We start with a minibinder of 68 residues, whose three helices lie against a helical face of its target, isoform Surf5A of Mediator of RNA polymerase II transcription subunit 22. Every structure and outcome here is computed rather than measured.

The target: MATQRVLPQSKETLLQSYNKRLKDDIKSILENFTEIIKTAKIEDETQVSRPAQAEQDHYEMHVRAANIVRAGESLMKLVSDLKQFLILNDFPSVNDAISLQNQQLRSLQEECDKKLISLRDEIAIDLYELEEEYYSSRYK

The starting design: SEEERLREELVETLAVVFRRLYREYLGDEGDSEEEVDRLVRKAARLVASAAAARGTTAEMIELFSEEA

Backbone model:
């Protein structure tokens, strides 16, 4: 059918590759940011930390920050690759492919949001269960 | 200096993005606005320092400004 010409299989595979790269980069940024905040909260909560522990937490946060920068660099490369793809392809065909991919990205974003919310809820439940177990234990 | 100005600009740019991420994905009922701002800015400074070490501060400003 004429519509197959709009998104040939090799171009569809390439666009799926771009979509995966985008998802992975955003996931990396969010996960690393989450860990930085988690580590910073623990540091504040205890206030009393040994110098070795504080330095280890600082090192981890620096590594996570570096990972966020690397994901940003990957996004810049992705933007550059996408711009080159658009230059090399027919604008009407690219327009249709972008519209379809935007629908897929929106759906994928919703799935990612659902999974992240579920993970946050699971963490909250685990924390609650730890508190319940702690209060259930007896001091000697 | 120009490098210092760019670093400060990146911190502010990242703070906007990170505050939104915090509210969307990490928000908790007990968090004060002051504590959130402190945590968000700490993360922004760490990332800005990493970007400066790689020489990509200006590029990161552009990238994250577009997402904000």
């Amino acid at each position: 059918m004429a519509t197959q010409r709009v998104l040939p299989q090799s171009k569809e595979t390439l666009l799926q590759s771009y979509n995966k790269r985008l998802k992975d980069d955003i996931k990396s940024i969010l996960e690393n940011f989450t860990e930085i905040i988690k580590t910073a909260k623990i540091e504040d909560e205890t206030q009393v930390s040994r110098p070795a522990q504080a330095e280890q937490d600082h090192y981890e946060m620096h590594v996570r920050a570096a990972n966020i920068v690397r994901a940003g660099e990957s996004l810049m490369k992705l933007v550059s690759d996408l711009k080159q793809f658009l230059i090399l392809n027919d604008f009407p065909s690219v327009n249709d492919a972008i519209s379809l991919q935007n629908q897929q990205l929106r759906s994928l974003q919703e799935e990612c949001d659902k999974k992240l919310i579920s993970l946050r809820d699971e963490i909250a439940i685990d924390l609650y269960e730890l508190e319940e177990e702690y209060y259930s234990s007896r001091y000697k | 200096s120009e490098e210092e100005r760019l670093r400060e600009e990146l911190v502010e740019t990242l703070a906007v993005v990170f505050r939104r991420l915090y509210r969307e994905y990490l928000g908790d009922e007990g968090d004060s606005e002051e504590e959130v701002d402190r945590l968000v800015r700490k993360a922004a400074r760490l990332v800005a320092s990493a970007a400066a070490a790689r020489g990509t501060t200006a590029e990161m400003i552009e990238l994250f400004s577009e997402e904000a």

The binder's first helix gathers Phe18, Leu21 and Tyr22 around target Phe33. Its second helix runs from target Ile37 past Met61 to Val69, with salt bridges along the way. Its third sets Met60 and Leu63 against target Gly72 and its neighbors. Each step modifies the best design so far and is compared with it. Residues belong to the binder unless I call them the target's.

The first step, F18Y/E24S, ranks far lower. Tyr18 still meets target Phe33, but Tyr22 no longer does, and position 24 loses its backbone hydrogen bond to target Arg120. The added hydroxyl may suit this oily patch poorly, though either swap could be responsible.

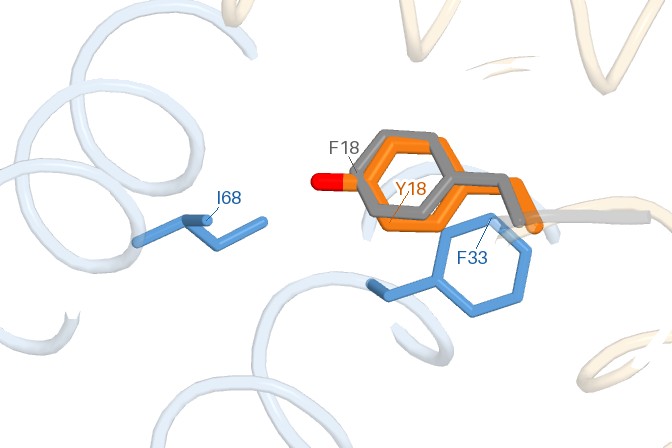
F18Y, with the old side chain gray, the new one orange, and target Phe33 and Ile68 blue. In every panel, a dashed line is a polar contact in that particular model; some don't hold up in repeat predictions, and the text doesn't count them.

Next, L39V leaves the ranking about the same. In the second helix, the smaller valine still reaches target Ile37, Ala40 and Lys41. Target Asp44 loses both a salt bridge with Arg38 and a repulsive neighbor in Glu35, effects that may cancel. We keep leucine.

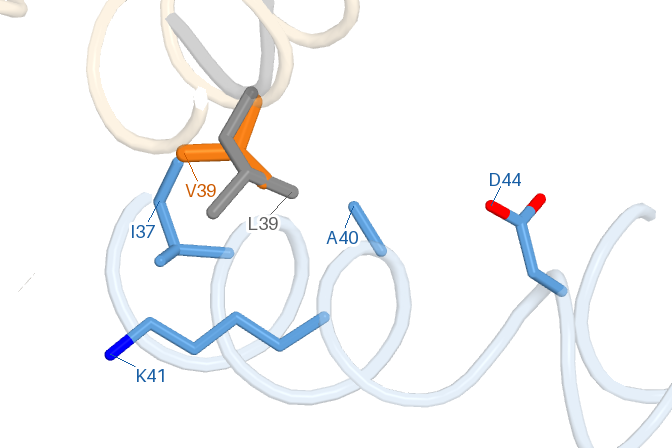
L39V beside target Ile37, Ala40, Lys41 and Asp44.

A43N/L63A/E67Q is strongly disfavored by the calculation. The binder cannot be placed reliably, so we have only the old contacts to go on. Ala43 lies against target Phe33, where a polar amide may be unwelcome, and shortening Leu63 would presumably uncover target Gly72, Leu75 and Met76.

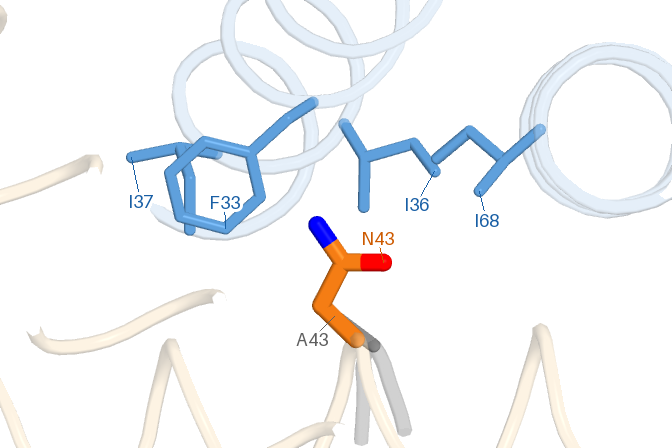
A43N with target Phe33, Ile36, Ile37 and Ile68.

A51D is predicted to weaken binding. Alanine only grazes target Val69, whereas aspartate presses against it, and holding a charge beside a hydrocarbon side chain probably carries a cost. We stay with the starting design.

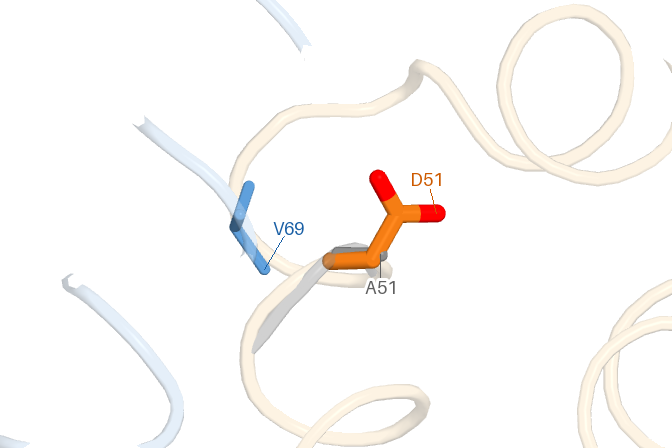
A51D next to target Val69.

For F18H/T56I, the predicted effect is strongly negative, and no dependable pose emerges. Histidine may be too polar to replace Phe18 against target Phe33. We cannot separate that from the change at Thr56, which only brushes target Val69 and Glu73.

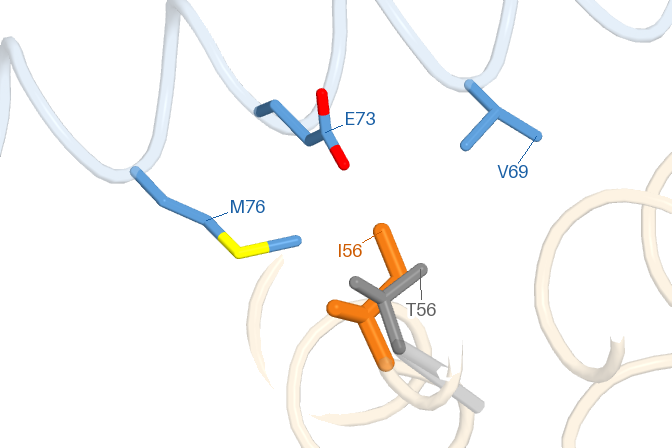
T56I near target Val69, Glu73 and Met76.

A53E/T56D ranks higher and becomes the best design so far. Position 53, previously out of contact, now just reaches target His62, a plausible partner for a carboxylate. Asp56 sits more closely against target Glu73 than threonine does, but those like charges should repel, so the contacts do not readily explain the gain.

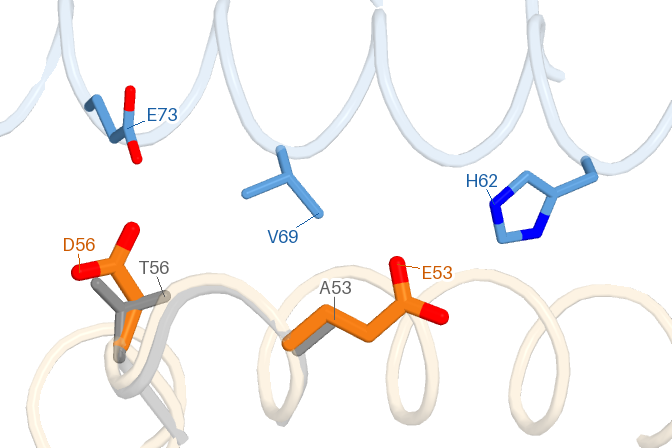
A53E/T56D with target His62, Val69 and Glu73.

L21I/L46K/L63Y is predicted to weaken binding greatly. Ile21 keeps target Phe33 but loses Leu30, and Lys46 stays on target Met61 while adding a hydrogen bond to His58. Tyr63 and Met60 both lose target Gly72, and Phe64 leaves target Ile29. Perhaps the bulky tyrosine unseats the third helix, although no swap is isolated here.

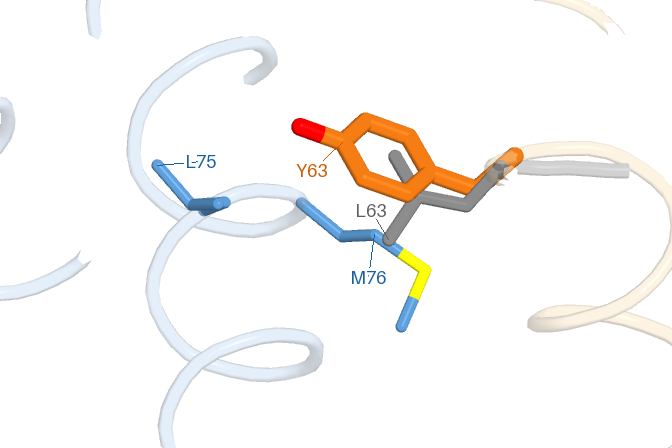
L63Y by target Leu75 and Met76, with the old binder laid onto the new pose.

V47L/F64Y ranks far lower, and its placement is uncertain. Val47 normally fits against target Ala65 and Ile68, and Phe64 against target Ile29. Extra bulk at the first spot, or a hydroxyl at the second, could spoil a close hydrophobic fit.

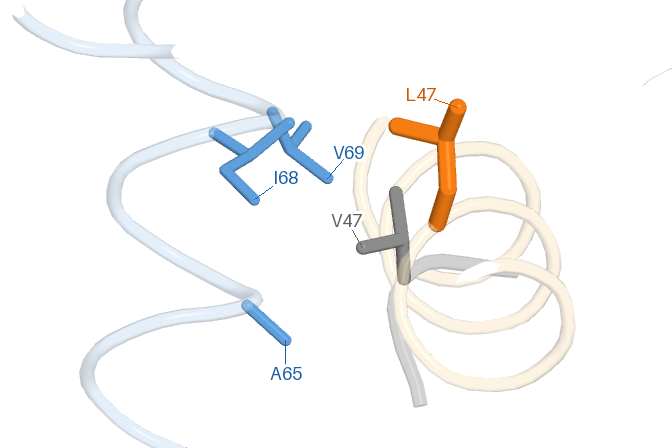
V47L laid onto the earlier design's pose, with target Ala65, Ile68 and Val69.

The calculation favors T13V/L21M/S49E, and we carry all three forward. Met21 retains leucine's contacts with target Leu30 and Phe33 and extends to Ile29, as a long, flexible side chain can. Elsewhere, Lys42 gains target Ala40, while Tyr22 loses its packing against target Lys41. Positions 13 and 49 make no lasting contact before or after, so methionine is the likeliest contributor, though unproven.

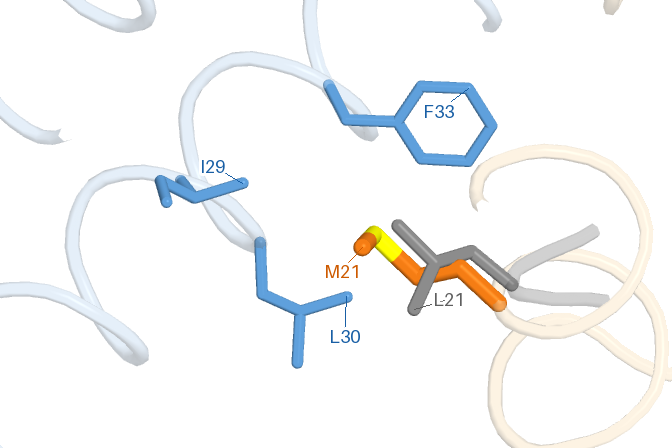
L21M against target Ile29, Leu30 and Phe33.

E67F is predicted to strengthen binding, and it joins the best design so far. Glutamate at the end of the third helix has no steady partner, but phenylalanine rests on target Leu75, apparently extending the hydrophobic interface. Met60 also picks up target Met76, while Asp31 gives up its salt bridge to target Lys41.

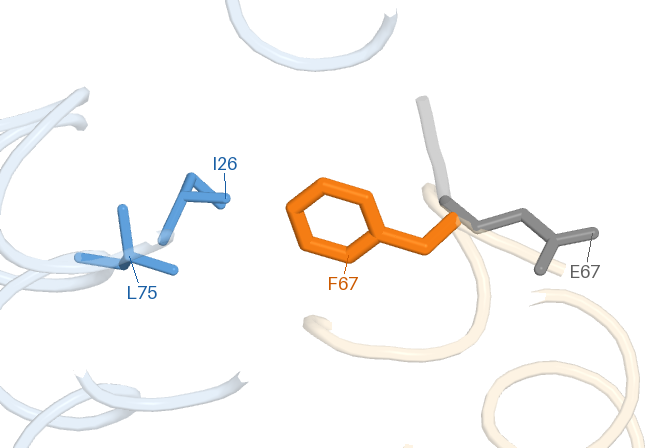
E67F near target Ile26 and Leu75, with the old binder overlaid on the new pose.

Y25H ranks about level, so tyrosine stays. Either ring lies against target Leu30, suggesting that this first-helix contact has no special need for tyrosine.

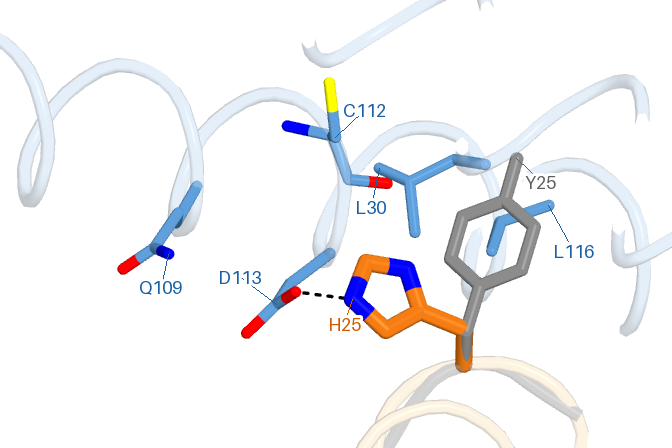
Y25H with target Leu30, Asp113 and Leu116, the old binder overlaid on the new pose.

R20V/E24K has essentially no predicted effect and is set aside. Neither position holds the target before or after, which may be why even a charge reversal passes unnoticed.

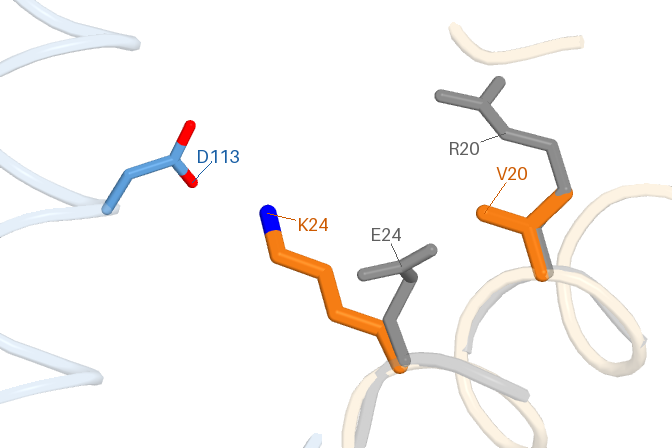
R20V/E24K with target Asp113, the old binder overlaid on the new pose.

With Y25R/F67L, the ranking hardly moves, and we keep neither swap. Arg25 only skims target Leu30 and Thr34, and Leu67 loses phenylalanine's contact with target Leu75. Given the earlier gain from Phe67, we might expect a penalty, and the contacts do not explain its absence.

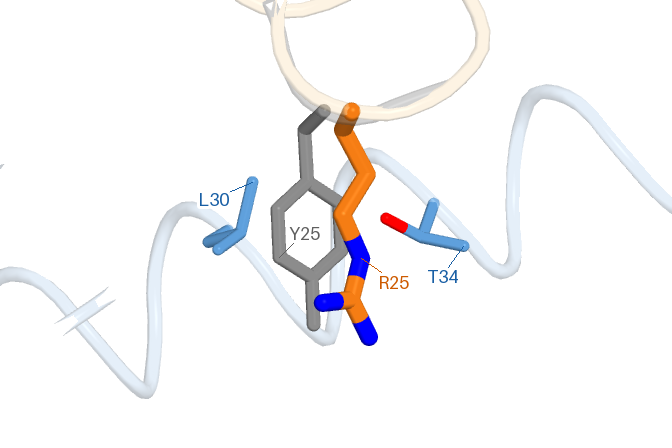
Y25R near target Leu30 and Thr34, with the old binder laid onto the new pose.

Y22M/Y25E is neutral in the calculation and is not adopted. Met22 preserves contact with target Phe33 and Ile37 but loses tyrosine's packing and hydrogen bond with target Lys41, while Glu25 lets go of target Leu30. The salt bridge from Asp31 to target Lys41 returns, perhaps compensating.

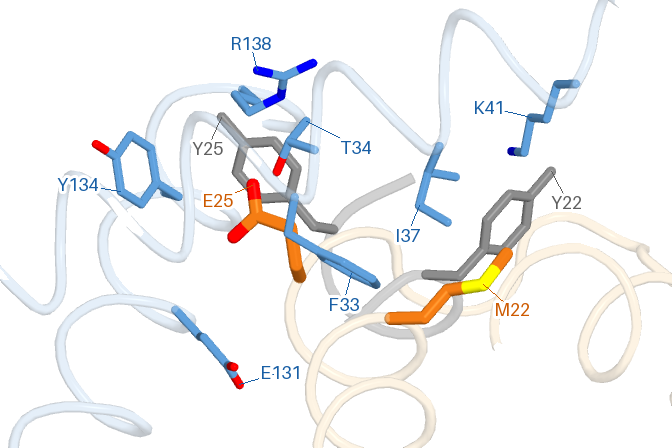
Y22M/Y25E with target Phe33, Thr34, Ile37 and Lys41.

Y25F/A50Q leaves predicted binding much as it is. Phe25 keeps target Leu30 and adds Leu119 and Arg120, while Gln50 covers target Ala65 and Ala66 as alanine does. Extra contacts need not raise a design's rank, and we retain the old residues.

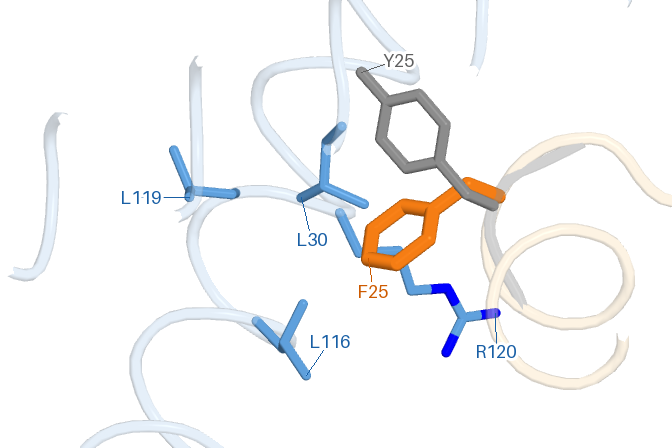
Y25F with target Leu30, Leu116, Leu119 and Arg120, the old binder overlaid on the new pose.

F18Y/L39H is disfavored by the calculation. Tyr18 remains on target Phe33, while His39 trades leucine's contact with target Ile37 for a hydrogen bond to target Asp44. Asp31 and Arg38 regain their salt bridges, yet these polar gains seem not to repay making two hydrophobic positions more polar.

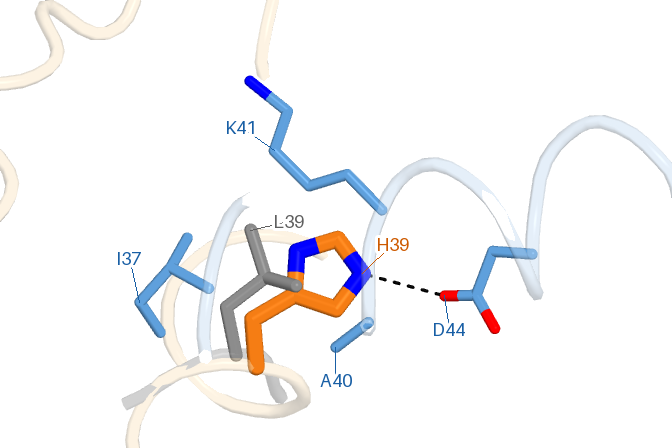
L39H beside target Ile37, Ala40, Lys41 and Asp44.

R23T ranks about the same. Neither arginine nor threonine engages the target from this spot on the first helix, and Arg23 stays.

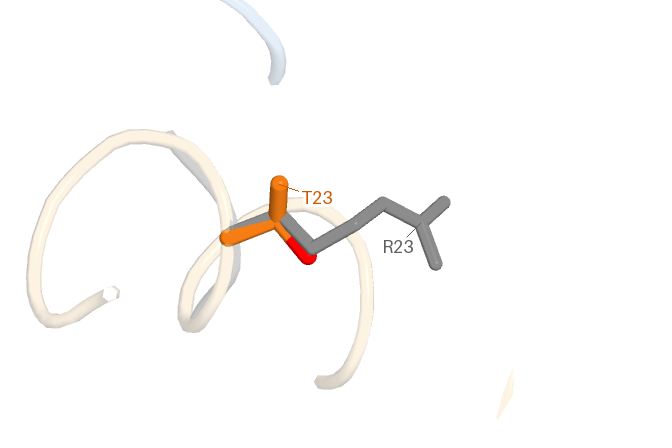
R23T, with the old binder laid onto the new pose and no target residue close enough to draw.

For Y25L, the predicted effect is negligible. Leucine takes over tyrosine's contact with target Leu30, Leu26 slips off target Phe33 and Thr34, and Asp31 pairs again with target Lys41. We keep Tyr25.

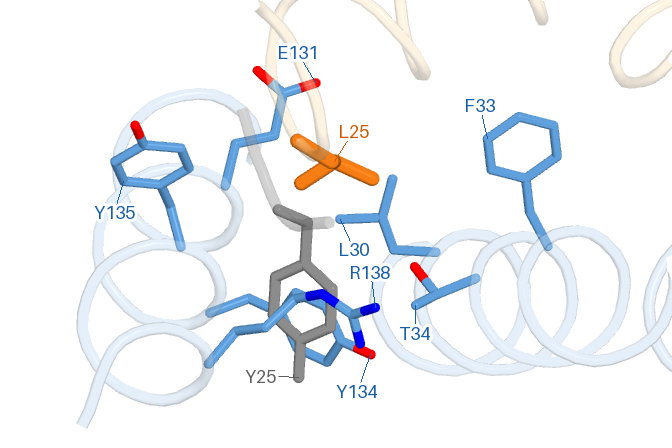
Y25L with target Leu30, Phe33 and Thr34.

The best design overall therefore carries T13V/L21M/S49E/A53E/T56D/E67F. It ranks far higher than the start, and its interface is predicted with confidence.

The final design: SEEERLREELVEVLAVVFRRMYREYLGDEGDSEEEVDRLVRKAARLVAEAAAERGDTAEMIELFSEFA

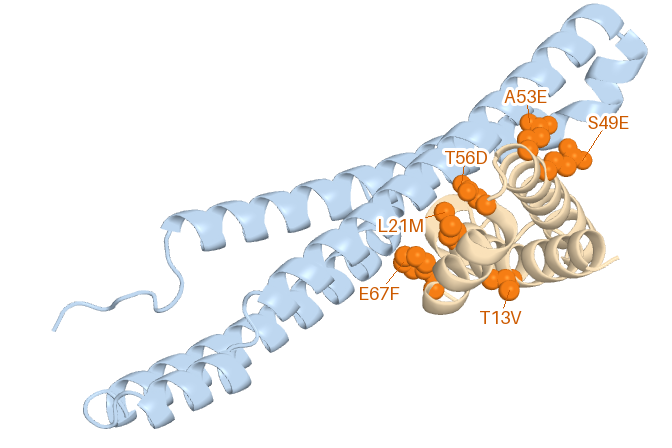
The final complex, with the target pale blue, the binder pale orange, and side chains that differ from the start as orange spheres.

So what does this target want? The predictions favor hydrophobic cover for target Phe33 and its neighbors, supplied by Phe18, Met21, Tyr22, Leu26, Leu39, Phe64 and the small Ala43. Methionine appears to suit position 21 and is tolerated at 22, while position 39 takes leucine or valine. Along the stretch from target Met61 to Met76, they favor nonpolar side chains at Leu46, Val47, Met60 and Leu63, extended by Phe67, the only gain traced to a single swap.

Around that core, Lys42 and Arg54 form salt bridges with target Glu43 and Glu73, and acidic residues at 53 and 56 are favored as a pair. Position 25 accepts widely different side chains, and positions 20 and 23 appear free to vary.

The predictions argue against aspartate at 51, beside target Val69. Less certainly, because the swaps come in groups, they argue against added polarity at 18, 39, 43, 46 and 64, and against resizing Val47 or Leu63. They favor preserving the close hydrophobic fit over trading it for extra hydrogen bonds.